Target, a DUF2795 domain-containing protein from an Armatimonadota bacterium: MGGGFGAFLAHSNIVNFIKDVDFPCSKQDLINHAEDHNAPQKIIEALEKLPDKEYTSIADVTENMVKSKV

Starting design, an antibody Fv: VH: EVQLVESGGGLVQPGGSLRLSCAASGFTISSYFIHWVRQAPGKGLEWVAYIIPAADLTYYADSVKGRFTISADTSKNTAYLQMNSLRAEDTAVYYCARSSEESGGFALAYWGQGTLVTVSS VL: DIQMTQSPSSLSASVGDRVTITCRASQSINNLLAWYQQKPGKAPKLLIYSATSLQSGVPSRFSGSRSGTDFTLTISSLQPEDFATYYCQQILIFPYTFGQGTKVEIK

Predicted structure:
Amino acid sequence: MGGGFGAFLAHSNIVNFIKDVDFPCSKQDLINHAEDHNAPQKIIEALEKLPDKEYTSIADVTENMVKSKV
Amino acid sequence: EVQLVESGGGLVQPGGSLRLSCAASGFTISSYFIHWVRQAPGKGLEWVAYIIPAADLTYYADSVKGRFTISADTSKNTAYLQMNSLRAEDTAVYYCARSSEESGGFALAYWGQGTLVTVSS
Amino acid sequence: DIQMTQSPSSLSASVGDRVTITCRASQSINNLLAWYQQKPGKAPKLLIYSATSLQSGVPSRFSGSRSGTDFTLTISSLQPEDFATYYCQQILIFPYTFGQGTKVEIK
Repeated sequence: MGGGFGAFLAHSNIVNFIKDVDFPCSKQDLINHAEDHNAPQKIIEALEKLPDKEYTSIADVTENMVKSKV
Repeated sequence: EVQLVESGGGLVQPGGSLRLSCAASGFTISSYFIHWVRQAPGKGLEWVAYIIPAADLTYYADSVKGRFTISADTSKNTAYLQMNSLRAEDTAVYYCARSSEESGGFALAYWGQGTLVTVSS
Repeated sequence: DIQMTQSPSSLSASVGDRVTITCRASQSINNLLAWYQQKPGKAPKLLIYSATSLQSGVPSRFSGSRSGTDFTLTISSLQPEDFATYYCQQILIFPYTFGQGTKVEIK
């Protein structure tokens, strides 16, 4: 057993595919950006679980992934 | 006891290649994130790369992308940094380090002693 | 990339002094900040993770705080073994950038 996996790994992996998106943006903007960068379907499915709101930064996305148990 | 030991540093000419090793003991590298961080003489710390061995995922700083490759051999409990097309500005002490969830995810709780790479004519 | 601006670059202090080092992130990083201590010829040592959490084995004279994107490391009463260089690091997203360091020297 060790650290470094689970929710933290999942969130880190997701945000890596949206690193360069222009903020502010919508959830659909995040999804479109990830698709343009060849994100696997698992990543797209995870982004789809985010709330529909305006996102202002990677920090904001990360915080909402925690709240939404993505 | 958690330990990380770097090896493979040395003197190399510009354009040359070098492979660094990070041998881990006291834990299984597949369960953790392994980072490389470098420090040029008299300068600050610079994050270089990390690998998530369980997921076979690698990420790099822009300054080394395309020239350096991080990898892991879980059967040897060892991570590697293959450095190609070396430049004078790559001269540094190279540390490997382990992050963990216990230390806030990517906070680097364990470090090796470092190995010196000198790129000079 | 997220830039970490550390100040001061160096300071001189006496044993027993209260020392404050600051680090500013160029954008929000939540509480995802770590502080490290490094002595000459040695690897860095983790002091604080998640902005305020003290790493196991680190003396309680070290503390961290956050106000927005401004982060502070405080040494409440400087000891002889605390003369070192200190680095902050953002740990939100790669590249996991460090501040340029603050050298704490004996006065």

The site takes in the target's glycine-rich N-terminus, the stretch from there to K19, and a helical patch around I58, A59 and T62. The binder's heavy chain (HC) initially meets target residues from G4 to N16, while its light chain (LC) covers V15, N16, K19 and the helical patch. Numbering runs sequentially along each chain, without an antibody numbering scheme.

All structures here are models, and every statement about binding is a prediction drawn from a modeled interface. Each trial makes one mutation in the incumbent, the best design so far, and is compared with it.

## Trial 1: HC Y59R

HC Y59R, in CDR-H2, makes predicted binding weaker. The tyrosine lies against target N16 and hydrogen bonds to it. With arginine the binder adopts a different pose, in which R59 touches target A59 and forms a salt bridge with E63. The new charge pair apparently does not repay the loss of the original arrangement. The starting design remains the incumbent.

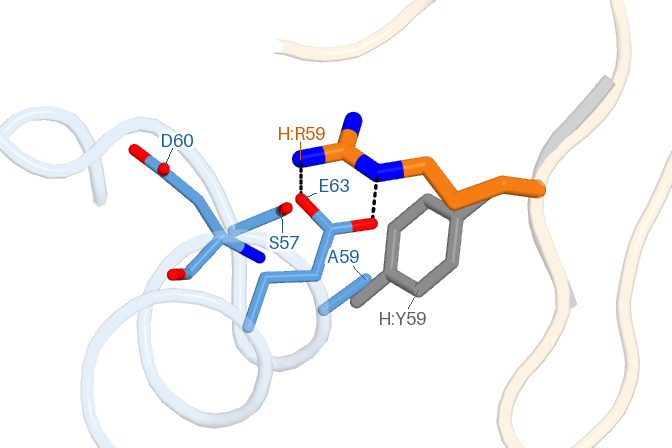
HC Y59R near target A59, D60 and E63, with the old binder laid onto the new pose, the old side chain in gray, the new one in orange and target residues in blue. The close-ups each come from a single predicted structure, whose polar contacts are dashed; the text counts only contacts that most of the models share.

## Trial 2: HC S100D

HC S100D, in CDR-H3, is predicted to stabilize the complex. Neither serine nor aspartate makes a steady contact with the target, and HC F106 loses its contact with target F8, so the contacts do not explain the gain. An indirect effect on loop shape is one possibility. The mutation is carried forward.

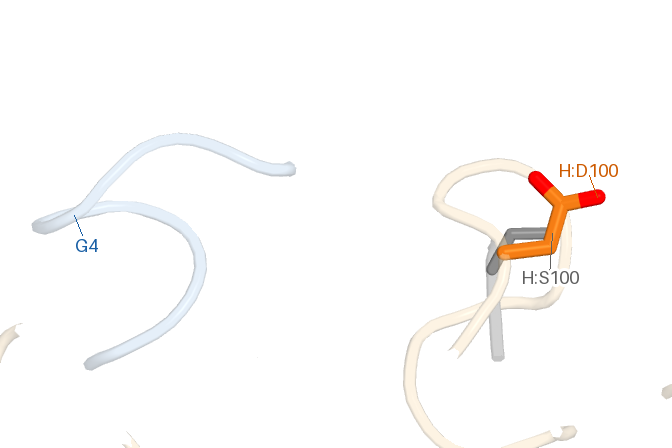
HC S100D, shown with target G4.

## Trial 3: HC and LC unchanged except for LC Y96R

With LC Y96R, in CDR-L3, predicted binding is much weaker. The tyrosine only grazes target S12 and N16, yet the arginine variant cannot be placed on the target with confidence. This position typically lies where the two antibody chains meet, so the ring may support the binding surface in a way that a flexible, charged side chain cannot. Y96 stays.

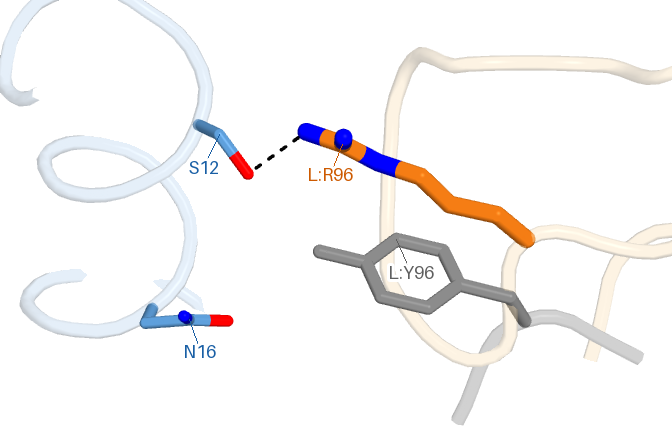
LC Y96R beside target S12 and N16.

## Trial 4: LC F94Y

Predicted binding is stronger with LC F94Y, also in CDR-L3. Both rings rest against target N16 and K19, and both residues hydrogen bond to K19 through their backbone. The added hydroxyl may suit these polar neighbors, although no new hydrogen bond appears to account for the gain. This variant becomes the incumbent.

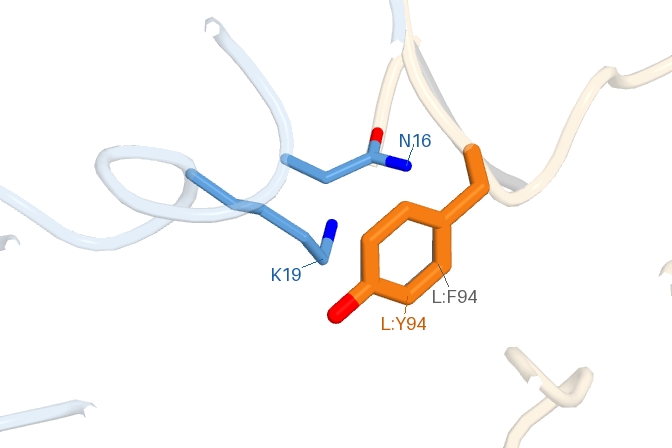
LC F94Y beside target N16 and K19.

## Trial 5: LC Y94L

LC Y94L is predicted to destabilize the complex severely. In place of the tyrosine's contacts with target N16 and K19, there is no reliable binding arrangement to inspect. Leucine is hydrophobic but lacks the broad, flat face of tyrosine and phenylalanine, which suggests that shape matters here. The mutation is dropped.

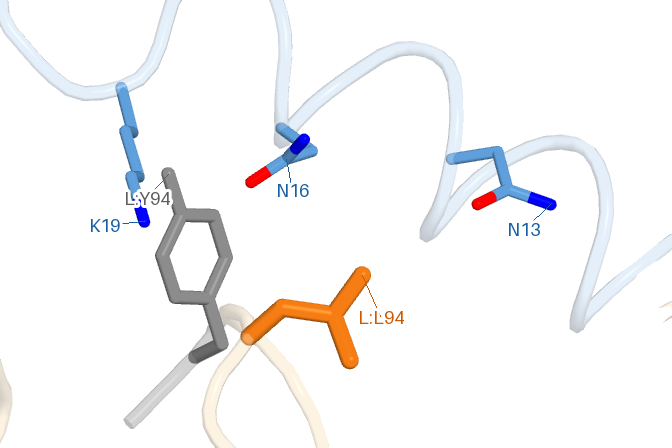
LC Y94L with target N13, N16 and K19.

## Trial 6: HC F33S

HC F33S, in CDR-H1, leaves predicted binding about the same. In the incumbent, phenylalanine sits against target A7, which serine scarcely reaches. Other contacts appear: HC S31 makes a backbone-to-backbone hydrogen bond with A7, HC I52 leans on A7, and HC Y50 hydrogen bonds to target N13. These may offset the missing ring. The incumbent keeps F33.

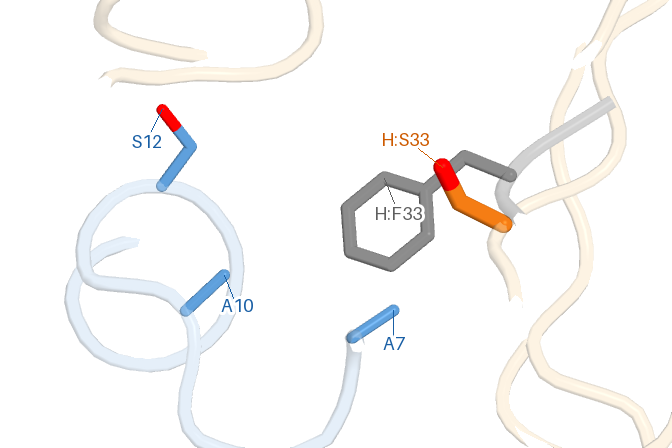
HC F33S near target A7, A10 and S12.

## Trial 7: LC Y94K

Predicted binding is far weaker after LC Y94K. Tyrosine lies along target N16 and K19, whereas the lysine variant has no dependable placement. A positive charge near K19 could be unfavorable, but uncharged leucine also fares badly, so loss of the ring is the simpler inference. Y94 is retained.

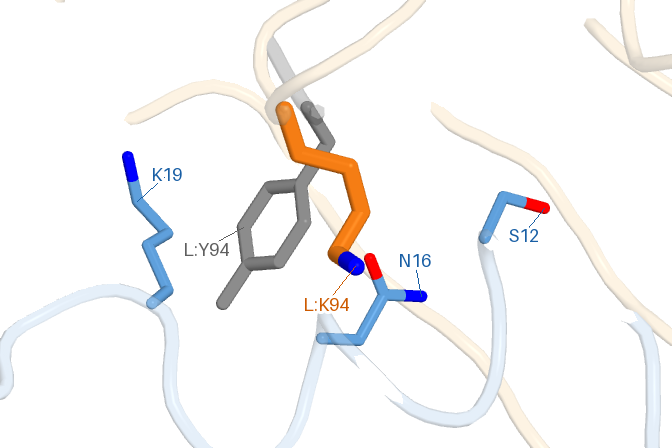
LC Y94K with target S12, N16 and K19, the variant laid onto the earlier design's pose.

## Trial 8: LC Y94G

LC Y94G is predicted to destabilize the complex greatly. Glycine removes the side chain that meets target N16 and K19, and the binder's position becomes uncertain. It could in principle still make the backbone hydrogen bond to K19, but that possibility seems insufficient. Of the residues tried here, only the aromatic ones support a convincing complex. The incumbent stands.

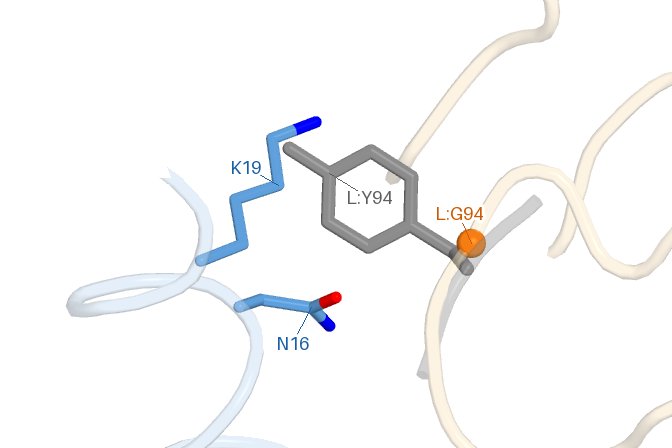
LC Y94G beside target N16 and K19.

## Trial 9: HC Y50F

HC Y50F, in CDR-H2, weakens predicted binding. Tyrosine hydrogen bonds to target N16, while phenylalanine, lacking the hydroxyl, makes only marginal contact with it. Because the ring is preserved, the loss probably reflects that bond: an asparagine amide is well served by a polar partner. Y50 stays.

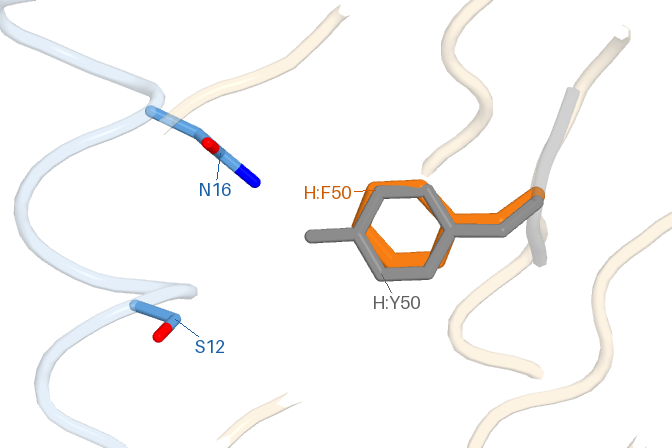
HC Y50F near target S12 and N16.

## Trial 10: HC I52L

For HC I52L, in CDR-H2, predicted binding is much weaker. Isoleucine nestles against target N13, but the leucine variant yields no trustworthy model of the complex. The two are isomers, with isoleucine branching closer to the backbone, so the fit or the loop conformation may depend on that branch point. The mutation is not kept.

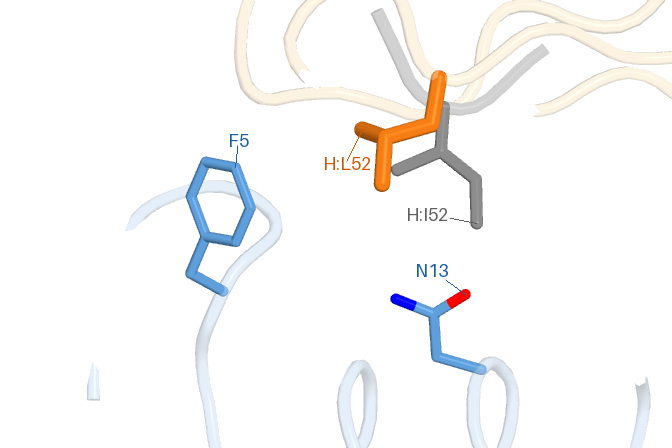
HC I52L with target F5 and N13.

## Trial 11: HC F33Y

HC F33Y makes little difference to predicted binding. The phenylalanine's contact with target A7 gives way to a hydrogen bond between tyrosine and the backbone of target L9, seemingly an even trade. Together with the serine result, this suggests a tolerant position. The incumbent is unchanged.

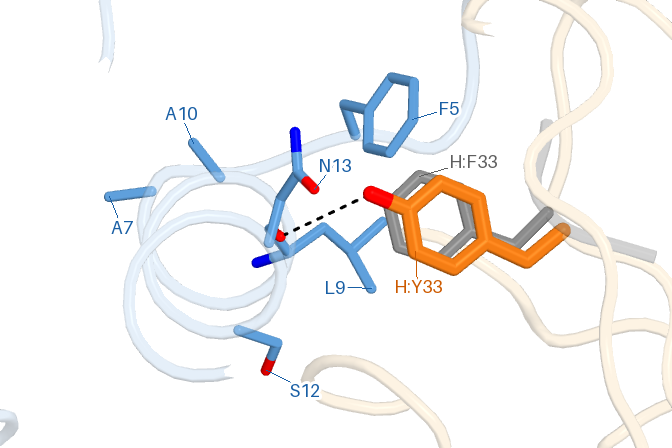
HC F33Y among target A7, L9, A10 and S12.

## Trial 12: HC F106Q

HC F106Q, in CDR-H3, strengthens predicted binding. Phenylalanine by now lies against target A10 and S12. Glutamine instead hydrogen bonds to S12, and HC I52 gains a contact with target A7. An amide can pair with the serine hydroxyl as a nonpolar ring cannot, which plausibly explains the gain, though the I52 contact may contribute. The variant takes over as incumbent.

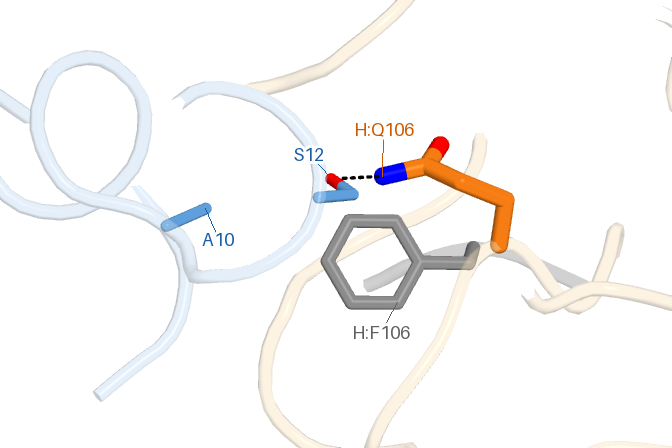
HC F106Q beside target A10 and S12.

## Trial 13: LC I93N

LC I93N, in CDR-L3, is predicted to destabilize the complex sharply. Isoleucine fits against target V15, N16 and K19, and with asparagine no clear binding mode emerges. Valine and the hydrocarbon stem of lysine offer a nonpolar surface, which a short polar amide probably covers poorly. I93 remains.

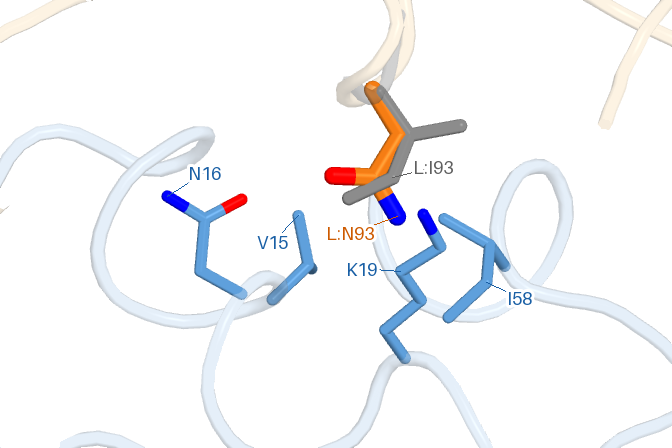
LC I93N with target V15, N16, K19 and I58, the variant laid onto the earlier design's pose.

## Trial 14: HC L57A

Predicted binding is essentially unchanged by HC L57A, in CDR-H2. Leucine contacts target F17, while alanine merely brushes target N13. The leucine-phenylalanine pairing looks chemically favorable but apparently contributes little. The incumbent keeps L57.

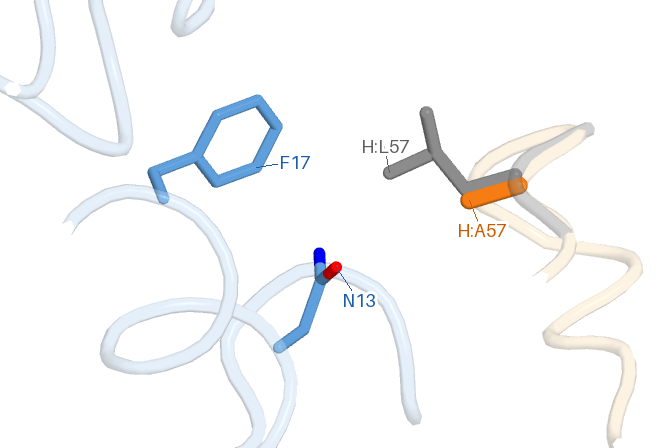
HC L57A near target N13 and F17.

## Trial 15: HC Y32K

HC Y32K, in CDR-H1, has no clear effect on predicted binding. Tyrosine and lysine each make only glancing contact with target A7. Tolerance of so different a side chain suggests a position at the rim of the interface. The mutation is not carried forward.

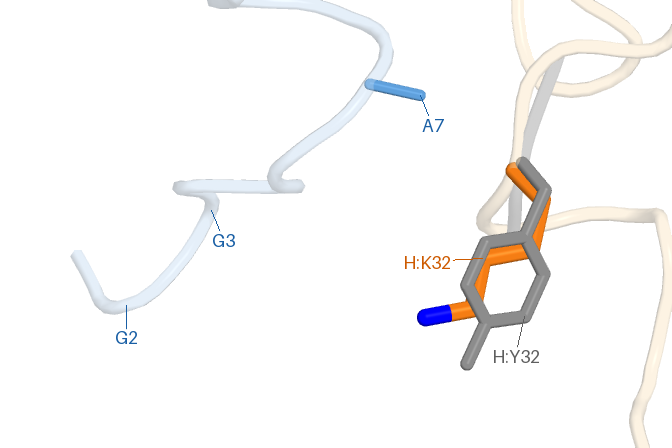
HC Y32K with target G2, G3 and A7.

## Trial 16: HC S31L

With HC S31L, in CDR-H1, predicted binding holds roughly level. Serine skims target A7, and leucine extends this faint contact to G3 and G4. Those glycines have no side chains, so they likely offer leucine little to pack against. S31 stays.

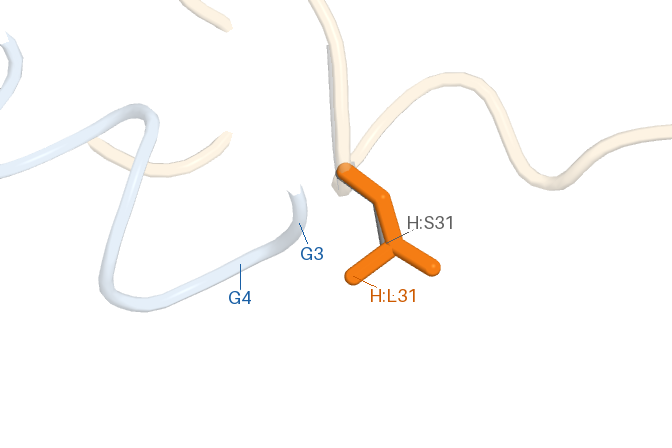
HC S31L near target G3 and G4.

## The resulting design

The best design is the incumbent from trial 12, carrying HC S100D, LC F94Y and HC F106Q. Its predicted binding is far stronger than that of the start, and its interface is modeled with confidence.

Final sequence: VH: EVQLVESGGGLVQPGGSLRLSCAASGFTISSYFIHWVRQAPGKGLEWVAYIIPAADLTYYADSVKGRFTISADTSKNTAYLQMNSLRAEDTAVYYCARSDEESGGQALAYWGQGTLVTVSS VL: DIQMTQSPSSLSASVGDRVTITCRASQSINNLLAWYQQKPGKAPKLLIYSATSLQSGVPSRFSGSRSGTDFTLTISSLQPEDFATYYCQQILIYPYTFGQGTKVEIK

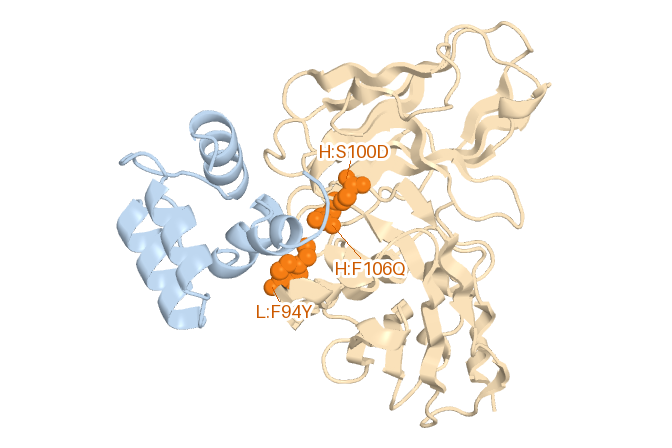
The whole final complex, with the target in pale blue, the binder in pale orange and the side chains that differ from the start as orange spheres.

## What this target wants

The predictions favor an interface centered on target S12 through K19. On the light chain, they call for an aromatic ring at position 94 against N16 and K19, preferably tyrosine, with nonpolar I93 over V15 and Y96 preserved. On the heavy chain, they favor Y50 and Y59 at N16, isoleucine at 52 beside A7 and N13, and glutamine at 106 to hydrogen bond with S12. HC D100 is also preferred, for reasons the contacts leave open.

LC D1 forms a salt bridge with target K19, and LC N30 and L92 engage the helical patch around A59, but their importance is untested. HC positions 31, 32, 33 and 57 tolerate the substitutions tried, with no predicted gain.

The models argue against losing the ring at LC 94, making LC 93 polar, or placing arginine at LC 96 or HC 59. They also disfavor two conservative-looking changes: removing the hydroxyl of HC Y50 and exchanging HC I52 for leucine.